A protein surface that mixes aromatic rings with acidic and basic side chains poses two chemical problems at once. A binder must cover the nonpolar groups closely, yet also find partners for the polar groups it strips of water. The target here, a DUF5071 domain-containing protein, presents such a surface to a nanobody.

The target sequence is: MDIRELIPKHKKDFESIEKLKTLDLEELKLILPELLEWLQDMNWPIAREIQTILLHFPEDLTPHIRRIFRTSDGEWKYWILYSLLTDLPKHILIDLKPDLERINNYPTEDEKSSDLKYIVEDLLQRLE

The starting nanobody is: QVQLVESGGALVQPGGSLRLSCAASGFTVPIDAMRWYRQAPGKEREWVAGIFRRGSRTSYEDSVEGRFTISRDDARNTVYLQMNSLKPEDTAVYYCAAVVFPRGGPPEIYWGQGTQVTVSS

Co-folded model of the target and the binder:
Amino acid sequence: MDIRELIPKHKKDFESIEKLKTLDLEELKLILPELLEWLQDMNWPIAREIQTILLHFPEDLTPHIRRIFRTSDGEWKYWILYSLLTDLPKHILIDLKPDLERINNYPTEDEKSSDLKYIVEDLLQRLE
Amino acid sequence: QVQLVESGGALVQPGGSLRLSCAASGFTVPIDAMRWYRQAPGKEREWVAGIFRRGSRTSYEDSVEGRFTISRDDARNTVYLQMNSLKPEDTAVYYCAAVVFPRGGPPEIYWGQGTQVTVSS
């Protein structure tokens, strides 16, 4: 099976979602960056289903989340913070603490424009 | 009081155009996204389009992409849906929705009353 064929192809590709649910972690790891791209906009119908799939394997998300935080896409960062980081187990979220602190103390222009302050403060408070 | 007021629904011929408006008022917290949904008779309500509150990122259901355009007027806290090349299958009650993500809870969705769009020859 070519795992790349299971990456959703459009905003309502629930057929691919159903097949993704049958994959194990080692298979899903190969396409985590592509699945995270579907969280750029939680208005997309399949986005919540992909969020649910990703949260079954929270320990593998951290490197990819850091990569997103290095982009200039503040709206993607907003949805990642609200949809994914708010539901991460604390022991995983703590690995992202330095990244949250950077956004809190030294936000980039896209991070200021997307108003990330309150969610980042909330997540940092959960780690104290 | 939170209020979403929709307007612009009408009867139009196939191939016609309409512009829907939704004015939001009374919100004491930032609105994270504004969305349009529609519900045809006997069908479930379905998502049509959405826009992020502080950006220009827009998204569309595939059957309307290229024909419908969502936009916003930041100064008036109003969102629009420009609907071109209308088809009979676009006939529905169109609902505006405002999405709020509170810090300590699940997302909350606020709904307008709906406006009827009928596409018929």
């Amino acid at each position: 099976m070519d795992i790349r064929e299971l990456i959703p192809k459009h905003k309502k590709d629930f057929e691919s979602i159903e097949k993704l649910k049958t994959l194990d972690l080692e298979e899903l790891k190969l396409i985590l960056p592509e699945l995270l791209e579907w969280l750029q906009d939680m208005n997309w119908p399949i986005a919540r289903e992909i969020q649910t799939i990703l949260l079954h394997f929270p320990e593998d998300l951290t490197p990819h989340i850091r990569r997103i935080f290095r982009t200039s896409d503040g709206e993607w960062k907003y949805w990642i913070l609200y949809s994914l980081l708010t539901d991460l187990p604390k022991h995983i979220l703590i690995d992202l603490k330095p990244d949250l602190e950077r956004i809190n103390n030294y936000p980039t222009e896209d991070e200021k424009s997307s108003d990330l302050k309150y969610i980042v403060e909330d997540l940092l408070q959960r780690l104290e | 009081q939170v209020q979403l007021v929709e307007s612009g629904g009408a009867l139009v011929q196939p191939g016609g155009s309409l512009r829907l408006s939704c004015a939001a008022s009374g919100f004491t917290v930032p609105i994270d996204a504004m969305r349009w949904y529609r519900q045809a008779p006997g069908k479930e309500r379905e998502w049509v389009a959405g826009i992020f509150r502080r950006g220009s990122r827009t998204s569309y259901e595939d059957s309307v992409e290229g024909r419908f355009t969502i936009s916003r007027d930041d100064a008036r806290n109003t969102v629009y849906l420009q609907m071109n090349s209308l088809k009979p299958e676009d006939t529905a009650v169109y609902y505006c929705a405002a999405v709020v993500f509170p810090r300590g809870g699940p997302p909350e969705i606020y709904w307008g009353q709906g406006t009827q769009v009928t596409v018929s020859s």

Numbering is sequential along each chain and follows no antibody scheme. Every structure and effect described rests on a computed assessment of the interface, not on measurement. Each variant is made from the template, the best design so far.

The first variant changes Phe101 to Tyr and Ile109 to Asp in the binder's CDR3. Neither old residue has assignable contacts, because the starting nanobody cannot be placed reliably. The pair is predicted to be advantageous and enters the template. Tyr101 lies against target Met42, Trp79, Tyr82 and Ser83, while Asp109 forms a salt bridge with target Arg48. Either could contribute to the gain.

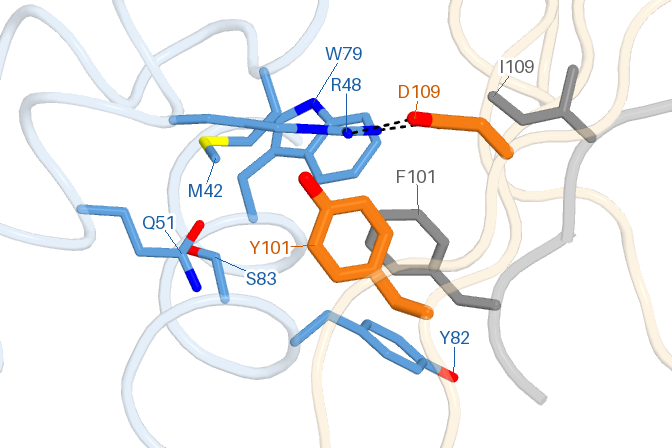
Phe101 to Tyr and Ile109 to Asp near target Met42, Arg48, Trp79 and Tyr82, with old side chains gray, new ones orange and target residues blue. Throughout, dashed lines are the polar contacts of just the one model drawn; some don't hold up in repeat predictions, and the text doesn't count them.

In CDR2, Arg53 to Thr replaces a residue that packs and hydrogen-bonds with target Tyr78 and pairs with Asp115. The change is predicted to be strongly advantageous and is kept. Thr53 makes no lasting contact, but binder Arg54 now hydrogen-bonds to Tyr78, and binder Arg103 gains a backbone hydrogen bond with target Arg126. The adjacent arginines may have been competing for one site.

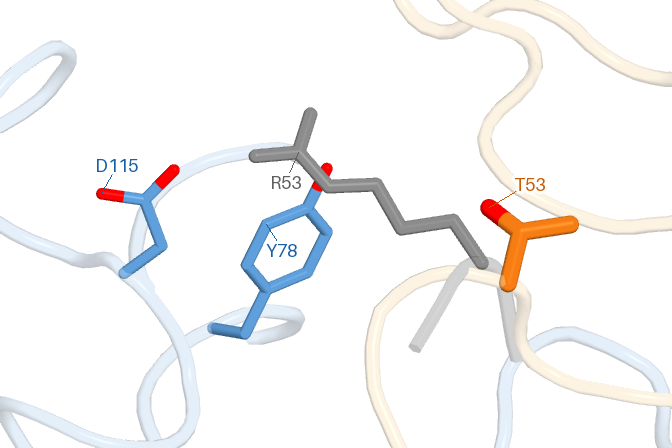
Arg53 to Thr, with target Tyr78 and Asp115.

Arg54 to Tyr alters that neighbour, which holds target Tyr78 and forms a salt bridge with Asp115. The predicted effect is damaging. The tyrosine rests against target Tyr78, Ser114 and Asp115, but this packing apparently cannot replace the hydrogen bond and charge pair.

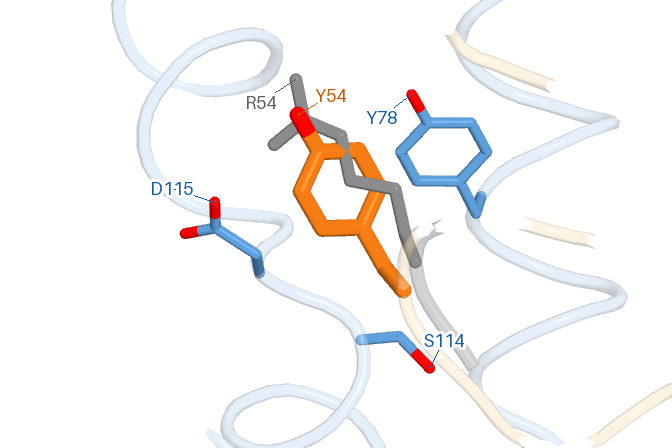
Arg54 to Tyr, with target Tyr78, Ser114 and Asp115.

Phe52 to Leu exchanges a CDR2 ring seated against target Glu75, Tyr78 and Trp79. It is predicted to be severely damaging. Leucine touches the same residues, but backbone hydrogen bonds from binder Arg103 and Gly105 to target Arg126 and Asp87 disappear. A flat ring here may help orient the whole nanobody.

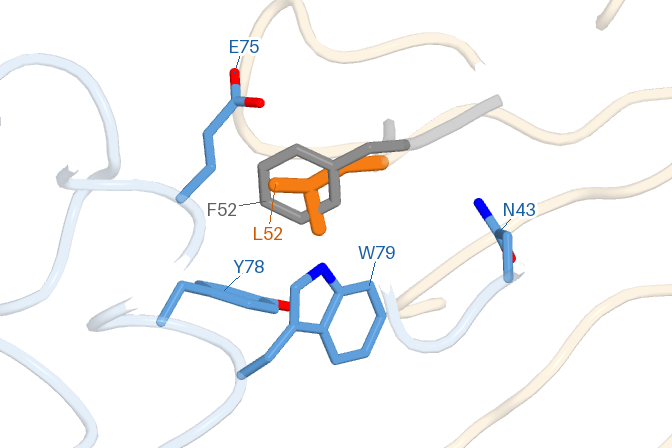
Phe52 to Leu, with target Glu75, Tyr78 and Trp79.

Thr58 to Arg in CDR2 comes with Pro107 to Glu in CDR3. The threonine grazes target Asp41, and the proline leans on target Arg48. Together the changes are predicted to be damaging. Arg58 finds no steady partner, and although Glu107 pairs with Arg48, binder Tyr101 leaves target Met42 and binder Arg103 loses its hydrogen bonds. CDR3 may shift, though neither change can be blamed alone.

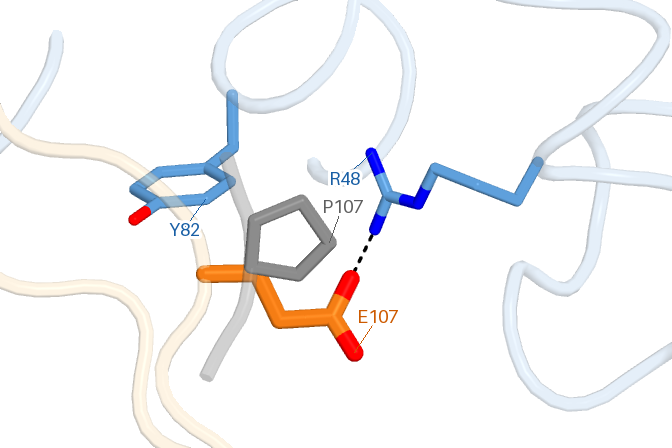
Pro107 to Glu, with target Arg48 and Tyr82.

Pro107 to Asp alters the same contact with target Arg48 by itself, and is predicted to be strongly damaging. Aspartate forms a salt bridge with Arg48, while binder Tyr101 trades target Met42 for Ile119 and Asp122, and binder Ile51 loses its backbone bond to target Asn43. Proline's rigidity probably maintains a loop shape worth more than the added charge pair.

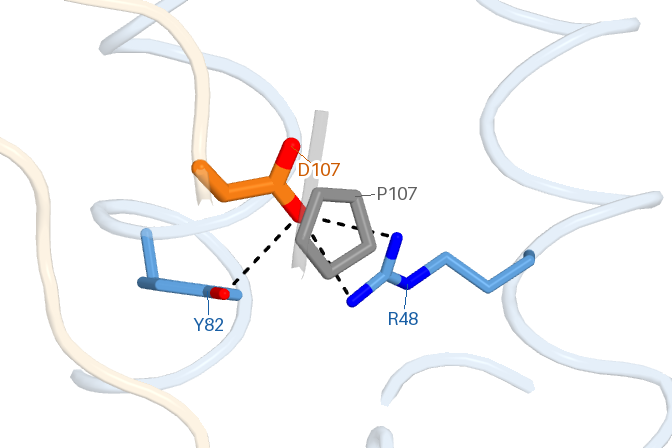
Pro107 to Asp, with target Arg48 and Tyr82.

Arg57 to Tyr concerns a CDR2 residue that forms salt bridges with target Asp73 and Glu75, touches Asp41 and hydrogen-bonds to the Gln40 backbone. The prediction is that it is severely damaging, with no dependable placement of the nanobody. A neutral ring presumably cannot satisfy this acidic cluster as a guanidinium group does.

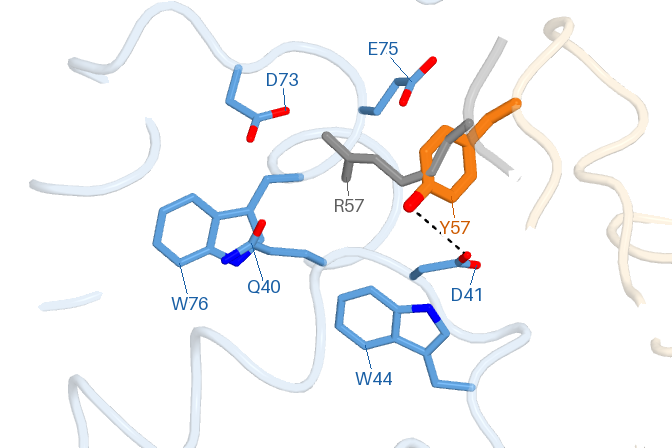
Arg57 to Tyr, with target Gln40, Asp41, Asp73 and Glu75.

Tyr101 to Phe restores the starting residue where CDR3 meets target Met42, Trp79 and Tyr82. This reversal is predicted to be strongly damaging. The ring keeps its aromatic partners but loses Met42, and the backbone bonds of binder Arg103 and Gly105 to the target lapse. Only the hydroxyl differs, so it likely helps position the ring and its loop.

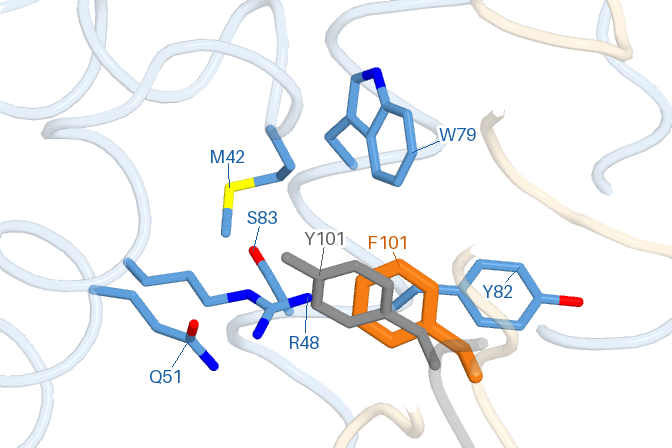
Tyr101 to Phe, with target Met42, Arg48, Trp79 and Tyr82.

Tyr101 to Ser offers the same target patch a hydroxyl on a short side chain. It too is predicted to be severely damaging, and no reliable complex emerges. A hydroxyl seems insufficient without the ring's reach and surface.

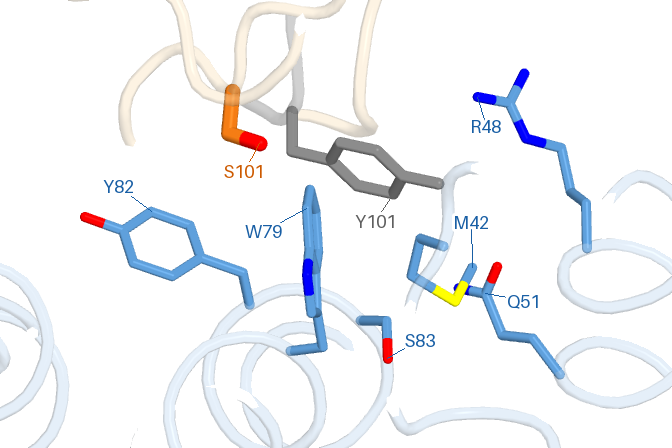
Tyr101 to Ser, with target Met42, Trp79 and Tyr82.

Tyr101 to Thr puts a branched alcohol where the ring meets those residues. The predicted effect is again strongly damaging. Threonine retains only target Tyr82, and despite new packing elsewhere, binder Ile51 and Arg103 lose hydrogen bonds. The series suggests that both ring and hydroxyl are needed.

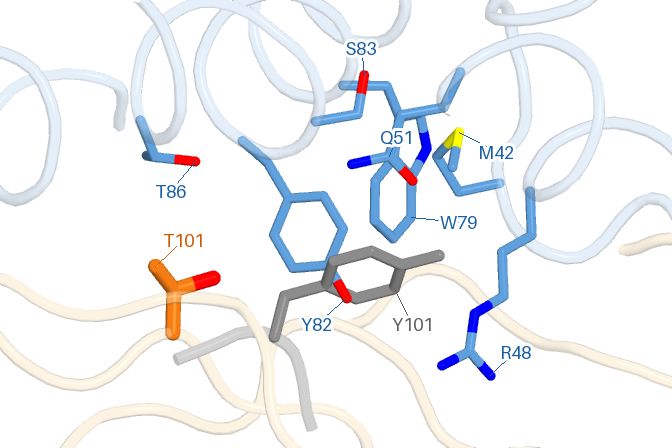
Tyr101 to Thr, with target Met42, Trp79 and Tyr82.

Ser59 to Leu in CDR2 is combined with Arg103 to Glu in CDR3. The serine hydrogen-bonds to target Asp41, while the arginine contacts target Tyr118, Ile119 and Arg126 and pairs with Asp122. The variant is predicted to be severely damaging, and its position on the target becomes uncertain. A lost hydrogen bond and a new acid facing Asp122 are both plausible causes.

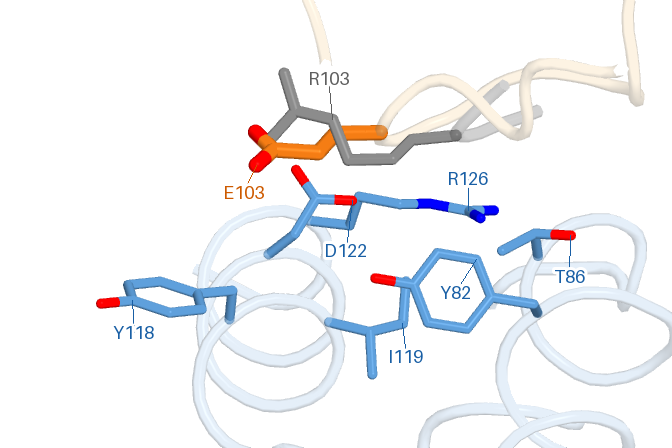
Arg103 to Glu, with target Tyr118, Ile119, Asp122 and Arg126.

Ile51 to Arg and Gly55 to Trp both lie in CDR2, where the isoleucine has a backbone bond with target Asn43 and the glycine brushes target Glu75. They are predicted to be strongly damaging. Trp55 spreads over target Glu75, Tyr78, Trp79 and Ser114, but Arg51 scarcely reaches Asn43, and binder Asp32 and Phe52 lose contacts. The indole may crowd out existing partners, although its effect is not isolated.

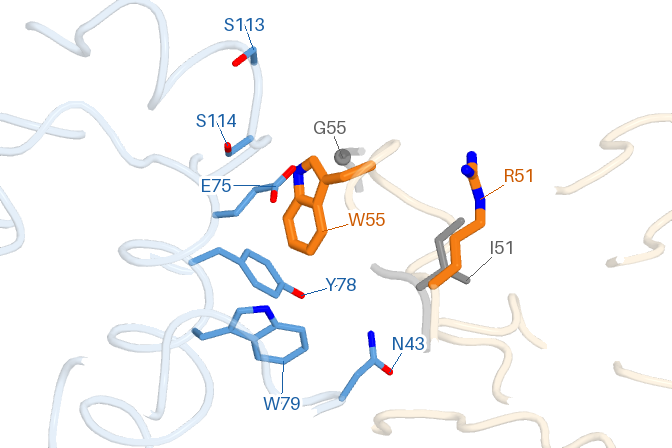
Ile51 to Arg and Gly55 to Trp, with target Asn43, Glu75, Tyr78 and Trp79.

Phe52 to Thr with Tyr101 to Phe alters both binder rings that meet target Trp79. The combination is predicted to be severely damaging and yields no trustworthy arrangement. Because the change at 101 is unfavorable alone, the threonine's share is unknown.

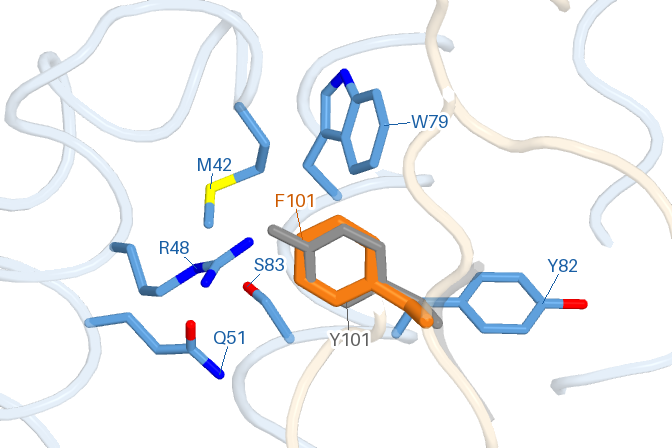
Tyr101 to Phe in the paired variant, with target Met42, Trp79 and Tyr82.

Phe52 to Tyr adds a hydroxyl to the ring against target Glu75, Tyr78 and Trp79. It is predicted to be strongly damaging. The contacts persist and so do not explain the result; burying a polar group may be costly here.

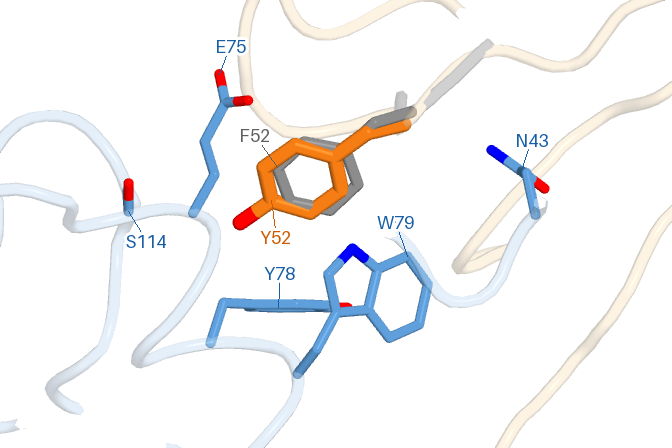
Phe52 to Tyr, with target Glu75, Tyr78 and Trp79.

Arg103 to Pro and Gly104 to Asp replace the CDR3 arginine paired with target Asp122 and a glycine that skims target Thr86, Asp87 and Arg126. The pair is predicted to be tolerated, with essentially no change, and the template stays. Pro103 keeps the packing on target Ile119 and the backbone bond with Arg126, which Asp104 only brushes. The arginine's salt bridge thus appears dispensable in this setting, perhaps because proline preserves the backbone's path.

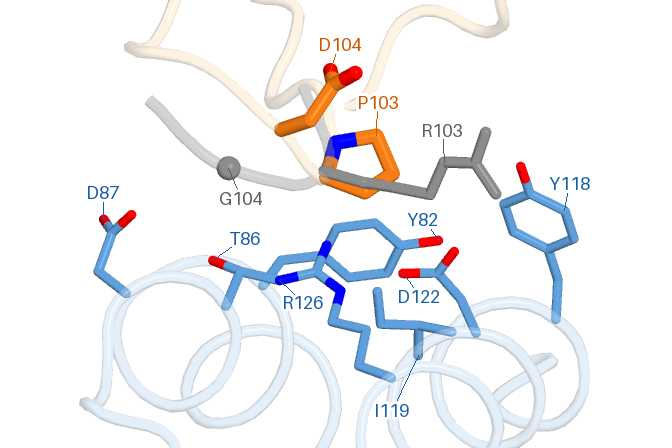
Arg103 to Pro and Gly104 to Asp, with target Ile119, Asp122 and Arg126.

Gly104 to Arg changes only the glycine near target Thr86, Asp87 and Arg126. It is predicted to be advantageous and joins the template. Arg104 forms a salt bridge with target Asp122 and lies along Arg126, while binder Tyr101 gains a hydrogen bond to target Arg48. These gains seem to outweigh the nearby like charge and the loss of binder Gly105's backbone bond to Asp87.

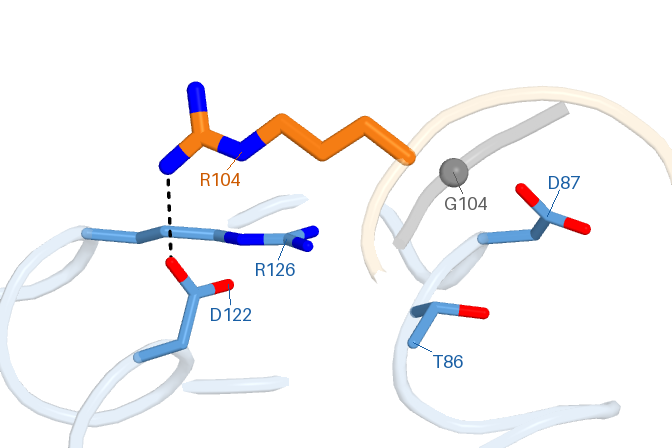
Gly104 to Arg, with target Thr86, Asp87, Asp122 and Arg126.

Asp109 to Tyr exchanges the CDR3 acid paired with target Arg48. The predicted effect is damaging. Tyrosine hardly meets Arg48, and binder Tyr101 loses its hydrogen bond to that residue, suggesting that the carboxylate both offsets the arginine's charge and holds it in place.

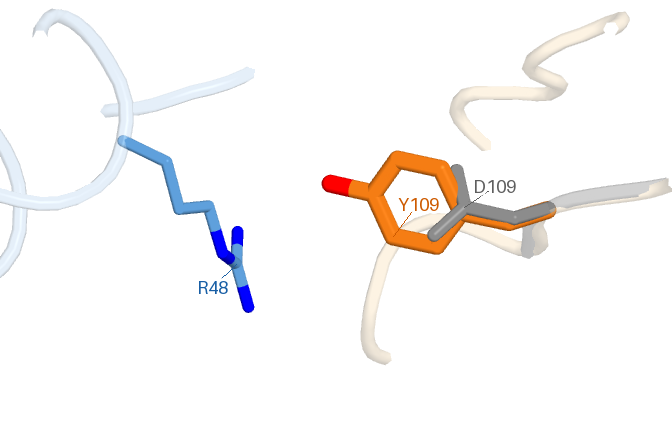
Asp109 to Tyr, with target Arg48.

Met34 to Asn, in CDR1 at the fringe of target Asn43, accompanies Phe52 to Val at target Glu75, Tyr78 and Trp79. The variant is predicted to be strongly damaging. Asn34 remains peripheral, Val52 keeps only Trp79, and binder Arg57 loses its backbone bond with Glu75. Loss of the ring would fit the earlier results, but Met34 usually points into a nanobody's core and may matter too.

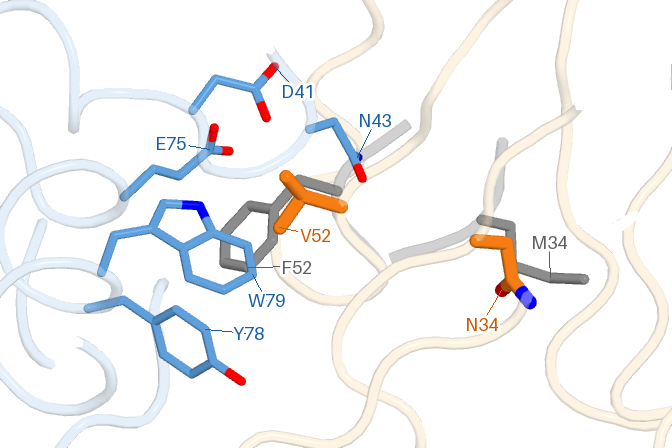
Met34 to Asn and Phe52 to Val, with target Asn43, Glu75, Tyr78 and Trp79.

The best design overall carries Arg53 to Thr, Phe101 to Tyr, Gly104 to Arg and Ile109 to Asp. Its modelled interface is confident, and it is predicted to be far better than the start.

Its sequence is: QVQLVESGGALVQPGGSLRLSCAASGFTVPIDAMRWYRQAPGKEREWVAGIFTRGSRTSYEDSVEGRFTISRDDARNTVYLQMNSLKPEDTAVYYCAAVVYPRRGPPEDYWGQGTQVTVSS

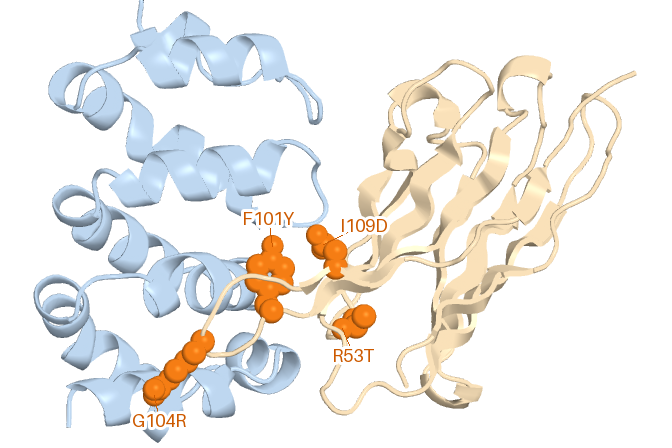
The final complex, with the target pale blue, the binder pale orange and side chains that differ from the start as orange spheres.

The predictions favor a binder that meets the target's aromatic patch with two particular rings: phenylalanine at 52 against Tyr78 and Trp79, and tyrosine at 101 against Met42, Trp79 and Tyr82. Around these they favor complementary charges, with binder Arg57 at target Asp73 and Glu75, binder Arg54 at Asp115, binder Arg104 at Asp122 and binder Asp109 at Arg48. Loop shape appears to matter as well, since proline is preferred at binder position 107, and position 103 accepts proline in a variant that keeps its backbone bond.

They disfavor a second arginine at binder position 53, acids at 107, tyrosine in place of the charges at 54, 57 or 109, and even a hydroxyl's difference in either central ring. An added salt bridge or a larger contact surface is not predicted to help when it comes at the expense of contacts already in place.